The target is the Veg protein from a Clostridiales bacterium.

Target sequence: MPNQLGRIKSLLSAYQGCMVQLYAIGERNKILDTYGILEGVYPEVFVVQVEQGGYCRKYCYSYSEILTKRVKVTPALPYGRSIG

Starting nanobody, numbered sequentially along the chain: EVQLVESGGGLVQPGGSLRLSCAASGFTFSTGNMAWFRQAPGKEREGVSGIRLKYGYPYYADSVKGRFTISSDNAKNTVYLQMNSLRPEDTAVYYCARSAGRYYGSLPSEDYDYWGKGTLVTVSS

Modelled complex:
Amino acid sequence: MPNQLGRIKSLLSAYQGCMVQLYAIGERNKILDTYGILEGVYPEVFVVQVEQGGYCRKYCYSYSEILTKRVKVTPALPYGRSIG
Amino acid sequence: EVQLVESGGGLVQPGGSLRLSCAASGFTFSTGNMAWFRQAPGKEREGVSGIRLKYGYPYYADSVKGRFTISSDNAKNTVYLQMNSLRPEDTAVYYCARSAGRYYGSLPSEDYDYWGKGTLVTVSS
């Protein structure tokens, strides 16, 4: 599997600009579960933009964090599939 | 001994340009976020622009988008704010700030843990 990270990146690229559900496991098993726009899919990371309470938080995650299931990105109104 | 030192402020006419610098020391520069805030007389401190240092990804407040450009030189531990097409309402003390968090963007000032002393920018005829 020489390109698992590249395949994740390609799948995410199809949803760039779309609303997604971001589910991430942080330190001490704290859960981030929120909706945002998949703003960008970059060479090393992707960015989800979350607007809440008058603030705009841009979260950066690596593709390996999807591979290791520490983060999951699901298109809003999905066909029953998720990425991670 | 974290230090953030702003420079480059001054008096400039409307339509003019200034470049602010923020020299950082005392921490690992590339692992966090830097931002510029400003505070005009009688107003609350507001976020202006931010940058995710490792990747150079920027954020801009709507009021400065298209006129201001944030950048970093990670080799020099320095963040810049290029301010073009300046207006009188841009008059403020400009502060640089640092956050080690996983996210950047339009954040409350409480999310930043280190602050500079500020540099004054005055835009007036």
């Amino acid at each position: 599997m020489p390109n698992q990270l590249g395949r994740i990146k390609s799948l995410l690229s199809a949803y760039q600009g779309c609303m997604v559900q971001l589910y991430a496991i942080g330190e001490r098993n704290k859960i981030l579960d929120t909706y945002g726009i998949l703003e960008g899919v970059y060479p090393e990371v992707f960015v989800v933009q979350v607007e809440q309470g008058g603030y705009c938080r841009k979260y950066c995650y690596s593709y390996s964090e999807i591979l290791t299931k520490r983060v999951k990105v699901t298109p809003a109104l999905p066909y029953g599939r998720s990425i991670g | 001994e974290v230090q953030l030192v702003e420079s480059g402020g001054g008096l400039v006419q409307p339509g003019g340009s200034l470049r602010l610098s923020c020299a950082a020391s005392g921490f690992t520069f590339s692992t966090g976020n830097m931002a510029w805030f400003r505070q005009a007389p009688g107003k609350e401190r507001e976020g202006v622009s931010g940058i995710r240092l490792k990747y150079g990804y920027p954020y801009y407040a709507d009021s400065v988008k298209g006129r201001f450009t944030i950048s970093s030189d990670n080799a020099k531990n320095t963040v810049y704010l290029q301010m073009n097409s300046l207006r009188p309402e841009d008059t403020a003390v400009y502060y640089c700030a640092r956050s080690a968090g996983r996210y950047y963007g339009s954040l409350p000032s409480e999310d930043y843990d280190y602050w500079g002393k500020g540099t004054l920018v005055t835009v007036s005829s």

All structures and effects described here come from computational prediction, and none has been measured.

## Candidate 1: Asp111→Glu

For the Asp111→Glu variant, predicted binding to the target stays about the same. Asp111, in the binder's CDR3 loop, only grazes target Arg57, whereas the longer glutamate forms a salt bridge with it. An exposed charge pair may gain little over contact with water. The starting design remains the reference, against which the next swap is judged.

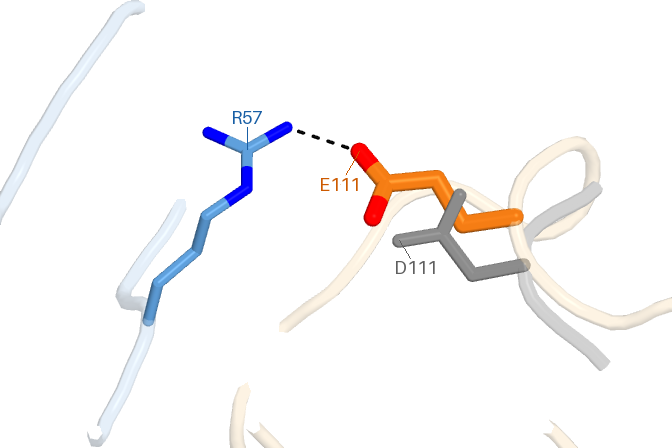
Asp111→Glu beside target Arg57, with the old side chain in gray, the new one in orange and the target in blue. Each close-up shows one of several predicted models, with close polar atoms joined by dashes; the discussion ignores those that don't recur across predictions.

## Candidate 2: Tyr57→Phe

Should the binder carry Tyr57→Phe, its predicted affinity will rise. In CDR2, Tyr57 rests against target Tyr42 and Val45. Phenylalanine keeps both contacts and adds target Val47 and Cys60, suggesting that a ring without a hydroxyl settles better into this largely nonpolar patch. The gain comes even though binder Arg102 loses its hydrogen bond to the Cys60 backbone. This candidate becomes the reference.

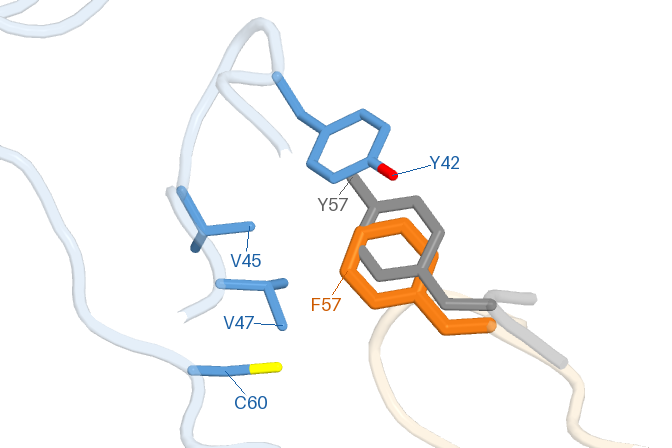
Tyr57→Phe with target Tyr42, Val45, Val47 and Cys60.

## Candidate 3: Gly105→Arg

In simulations of the complex, the Gly105→Arg variant is predicted to bind far less favorably than the reference. Gly105 in CDR3 only brushes target Cys56 and Lys58, but both of its neighbors form backbone hydrogen bonds with that strand. With arginine, no reliable binding arrangement emerges. A long, positive side chain may be hard to fit so close to target Arg57 and Lys58, and glycine stays.

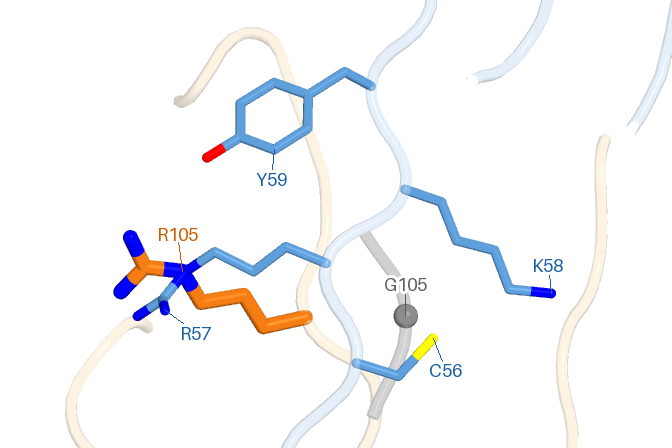
Gly105→Arg laid onto the reference pose, with target Cys56, Arg57, Lys58 and Tyr59.

## Candidate 4: Tyr104→Gln

Introducing Tyr104→Gln sharply lowers the predicted affinity. Tyr104 in CDR3 lies against target Lys58, and their backbones share a hydrogen bond. Glutamine could in principle make the same bond, yet the variant cannot be placed on the target with confidence. The ring may be needed to support that pairing, so the swap is dropped.

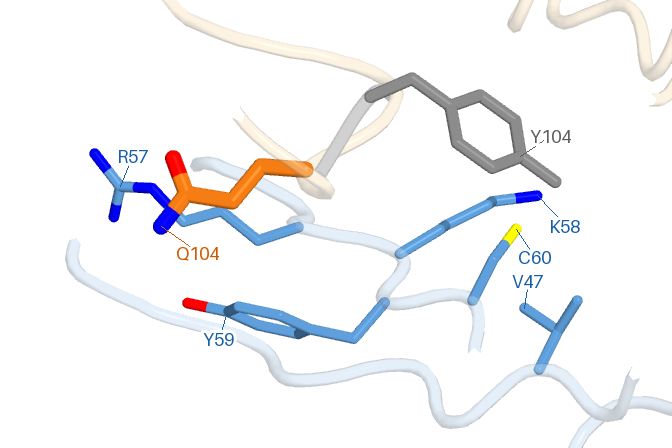
Tyr104→Gln laid onto the reference pose, with target Val47 and Arg57 through Cys60.

## Candidate 5: Tyr55→Thr

For the Tyr55→Thr variant, binding is expected to deteriorate. In the reference, the binder's Tyr55 in CDR2 covers target Val45 and Cys60, the same patch that binder Phe57 uses. Threonine loses Val45 and hardly reaches Cys60. It seems too short to bury this surface, and tyrosine is kept.

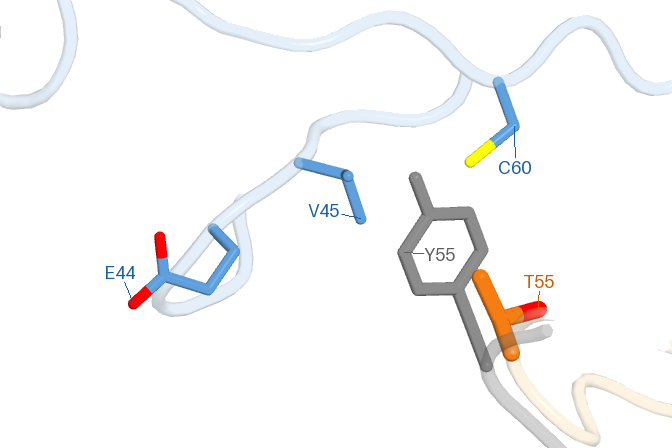
Binder Tyr55→Thr with target Glu44, Val45 and Cys60.

## Candidate 6: Pro108→Met

Should the binder carry Pro108→Met, its affinity is expected to fall steeply. Pro108 in CDR3 sits against the target's Tyr55, while the methionine variant yields no dependable model of the complex. Proline both restricts the backbone and offers a compact surface to an aromatic ring, and flexible methionine may replace neither role. The reference stands.

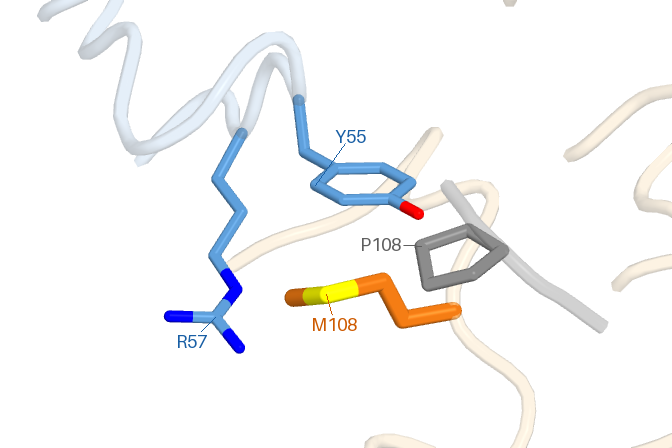
Pro108→Met with target Tyr55 and Arg57.

## Candidate 7: Tyr103→Phe

In simulations, the Tyr103→Phe variant is computed to bind much less favorably than the reference. Tyr103 in CDR3 contacts target Arg57 and Tyr59 and forms a hydrogen bond with Arg57. Removing only its hydroxyl leaves the binder's placement uncertain. The change that helps at binder position 57 thus fails here, perhaps because these surroundings are more polar, and it is not kept.

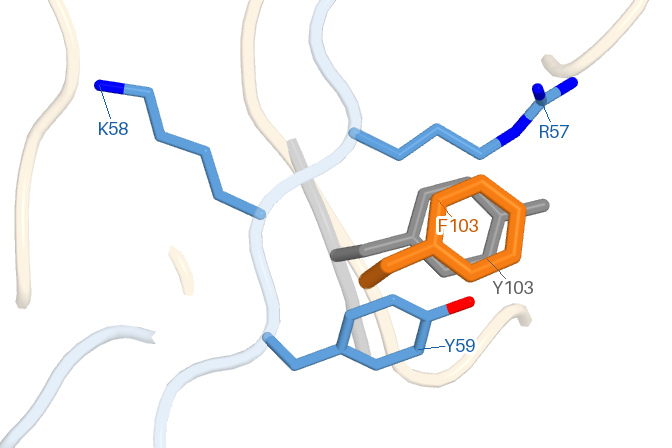
Tyr103→Phe with target Arg57, Lys58 and Tyr59.

## Candidate 8: Tyr103→Trp

Introducing Tyr103→Trp greatly reduces the computed affinity. Tyrosine's contacts with target Arg57 and Tyr59 again give way to an unresolved binding arrangement. Tryptophan is aromatic and can donate a hydrogen bond, but it is wider and holds its polar group elsewhere. The site appears to need tyrosine's particular shape and polarity, so Tyr103 stays.

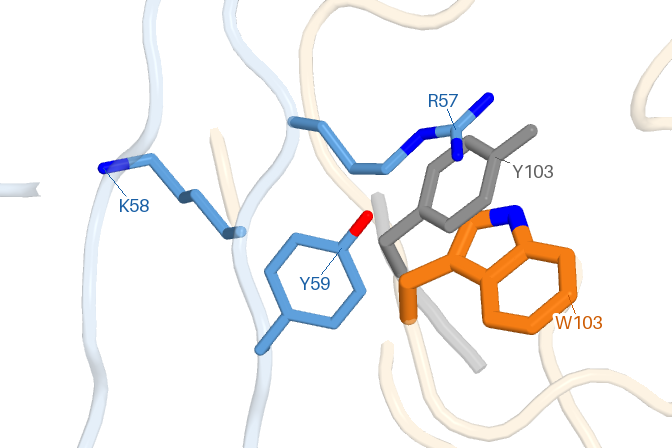
Tyr103→Trp with target Arg57, Lys58 and Tyr59.

## Candidate 9: Pro108→Leu

For the Pro108→Leu variant, modelled binding deteriorates severely. Leucine still touches target Tyr55, as proline does, but the binder shifts. Its Ser106 loses a backbone hydrogen bond to target Cys56, and its Leu107 loses contact with target Arg57. Together with the methionine result, this suggests that proline holds the loop in shape, which a hydrophobic contact alone cannot do. Proline is retained.

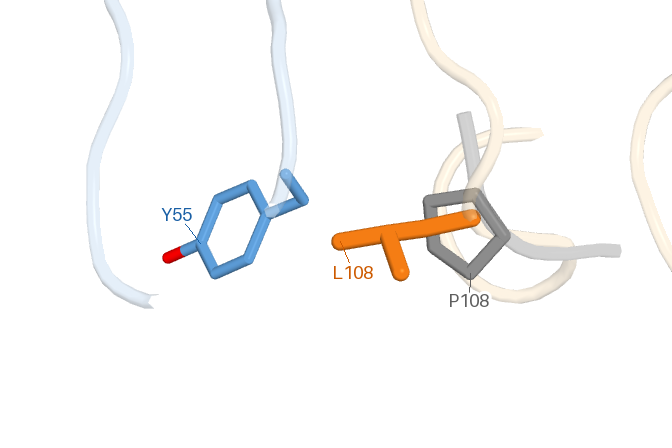
Pro108→Leu with target Tyr55.

## Candidate 10: Tyr112→Phe

Should the binder carry Tyr112→Phe, its modelled affinity will rise. Neither ring at this CDR3 position makes a lasting contact with the target. Elsewhere, however, binder Arg52 gains a contact with target Cys60, and binder Arg102 forms a backbone hydrogen bond with the same residue. The effect looks indirect, possibly through the way the loop sits. The new reference carries Tyr57→Phe + Tyr112→Phe.

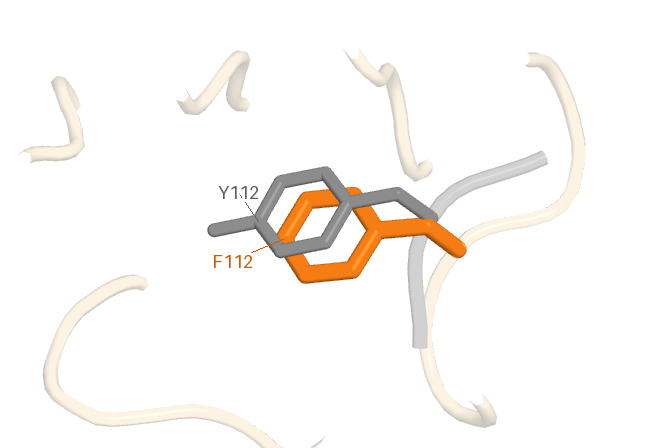
Tyr112→Phe, with no target residue close enough to draw.

## Candidate 11: Gly105→Arg

In simulations, the Gly105→Arg variant is predicted to bind far less favorably than the updated reference. Glycine now just skims target Cys56, and arginine once more leaves no trustworthy placement. Glycine's small size or backbone freedom may matter more than its sparse contacts imply, although arginine alone cannot separate those factors from charge. Gly105 stays.

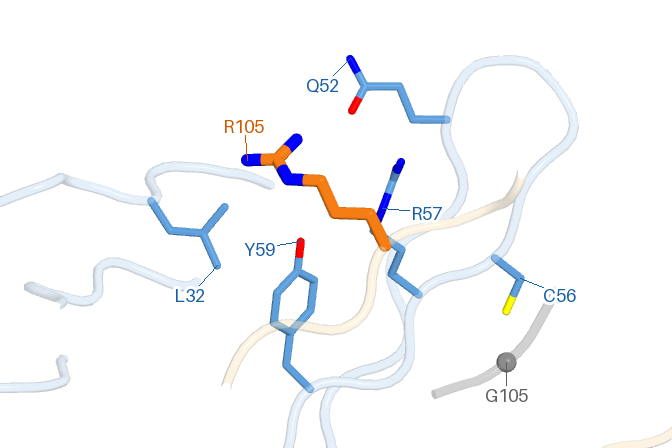
Gly105→Arg laid onto the reference pose, with target Leu32, Gln52, Cys56, Arg57 and Tyr59.

## Candidate 12: Tyr104→Ile

Introducing Tyr104→Ile lowers the predicted affinity by a wide margin. In this reference, Tyr104 lies against target Cys60 as well as Lys58 and keeps its backbone bond to Lys58. With isoleucine, the complex cannot be modelled convincingly. Since a polar and a branched nonpolar replacement both fail, the broad, flat ring is the likely requirement. The swap is discarded.

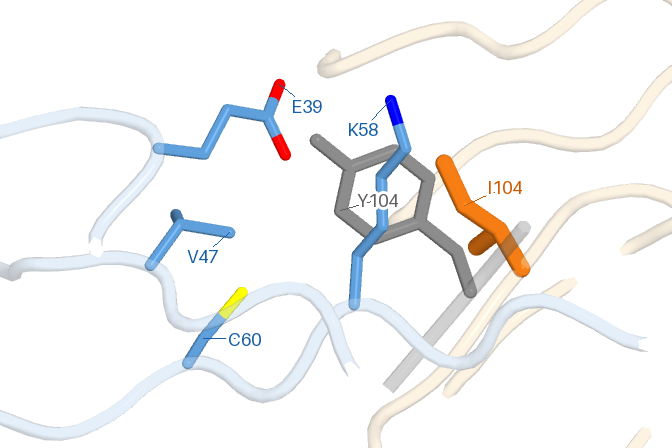
Tyr104→Ile laid onto the reference pose, with target Glu39, Val47, Lys58 and Cys60.

## Candidate 13: Ser106→Trp

For the Ser106→Trp variant, binding is expected to weaken. Ser106 in CDR3 touches target Cys56 and pairs with its backbone. Tryptophan preserves both interactions and also reaches target Tyr55, so the contacts do not explain the decline. Its bulk may strain the loop, and serine is kept.

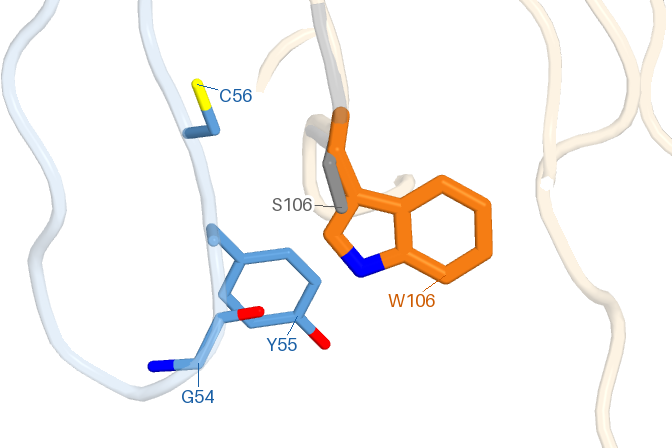
Ser106→Trp with target Gly54, Tyr55 and Cys56.

## Candidate 14: Tyr103→Phe

Should the binder carry Tyr103→Phe alongside the two retained swaps, its predicted affinity will fall sharply. This time the complex can be modelled: phenylalanine keeps tyrosine's contacts with target Arg57 and Tyr59 but loses Lys58, and binder Arg102 loses its backbone bond to target Cys60. Tyr103 shows no hydrogen bond to Arg57 in this reference, so that bond cannot be the whole explanation. The hydroxyl may also help position the loop, and it stays.

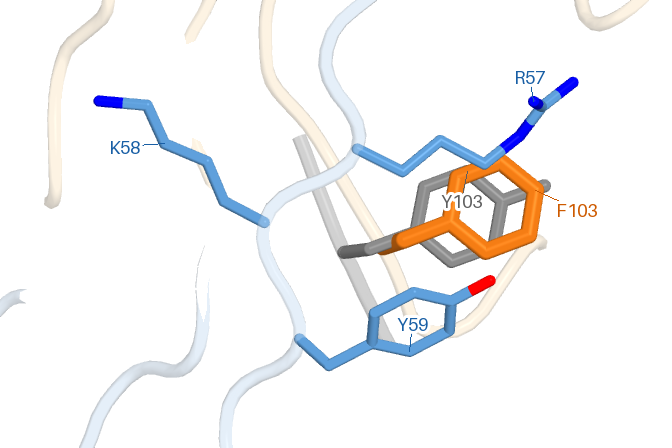
Tyr103→Phe with target Arg57, Lys58 and Tyr59.

## Candidate 15: Ser99→Asn

In simulations, the Ser99→Asn variant is predicted to bind more favorably than the reference. Position 99 lies near the start of CDR3, where neither serine nor asparagine stays in touch with the target. Asparagine might steady the base of the loop, but the contacts offer no explanation. The swap joins Tyr57→Phe + Tyr112→Phe in the reference.

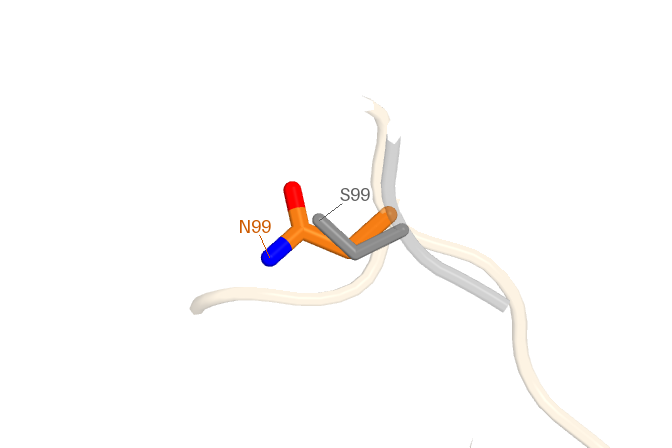
Ser99→Asn, with no target residue close enough to draw.

## Candidate 16: Tyr104→Gly

Introducing Tyr104→Gly drastically lowers the expected affinity. Glycine removes the side chain that covers target Lys58 and Cys60 and loosens the backbone that pairs with Lys58. No credible binding arrangement results. As with glutamine and isoleucine, the missing ring is the likely cause, and Tyr104 remains.

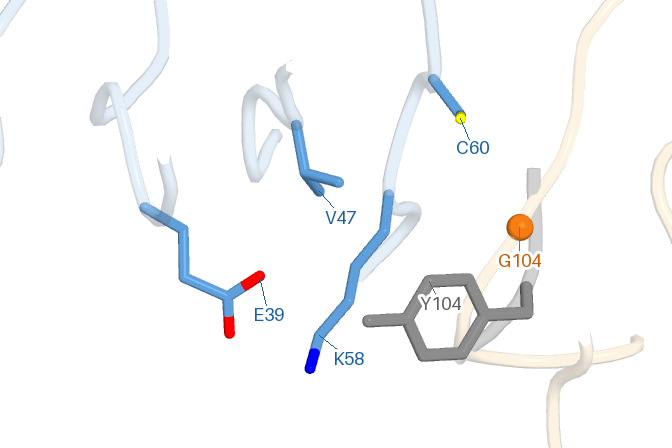
Tyr104→Gly laid onto the reference pose, with target Glu39, Val47, Lys58 and Cys60.

## What the target wants from a binder

The best design is candidate 15, carrying Tyr57→Phe + Ser99→Asn + Tyr112→Phe. It is predicted to bind far better than the starting nanobody, with moderate confidence in the modelled interface.

Final sequence: EVQLVESGGGLVQPGGSLRLSCAASGFTFSTGNMAWFRQAPGKEREGVSGIRLKYGFPYYADSVKGRFTISSDNAKNTVYLQMNSLRPEDTAVYYCARNAGRYYGSLPSEDFDYWGKGTLVTVSS

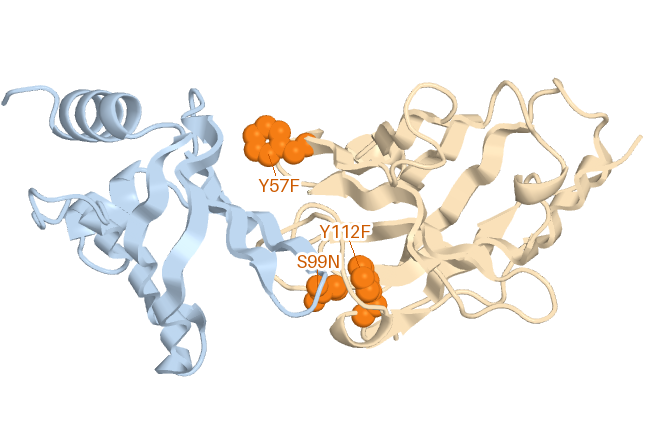
The final complex, with the target in pale blue, the binder in pale orange and the side chains that differ from the start as orange spheres.

The predictions favor a CDR3 that runs along a target strand, with the backbones of binder Arg102, Tyr104 and Ser106 bonded to target Cys60, Lys58 and Cys56, respectively. They favor tyrosine at binder positions 103 and 104, glycine at 105, small serine at 106 and rigid proline at 108, against target Tyr55. Two salt bridges flank this stretch, from binder Arg102 to target Glu65 and from binder Asp111 to target Arg57. The second appears in the final model without any swap at position 111.

In CDR2, the predictions favor aromatic rings over the patch formed by target Tyr42, Val45, Val47 and Cys60, with phenylalanine at binder position 57 and tyrosine at 55. Away from the target, Asn99 and Phe112 appear to help indirectly.

The changes to avoid, by these predictions, are removing the ring at binder position 55 or 104, exchanging Tyr103 for another aromatic residue, placing arginine at 105 or tryptophan at 106, and replacing Pro108 with a more flexible hydrophobic residue.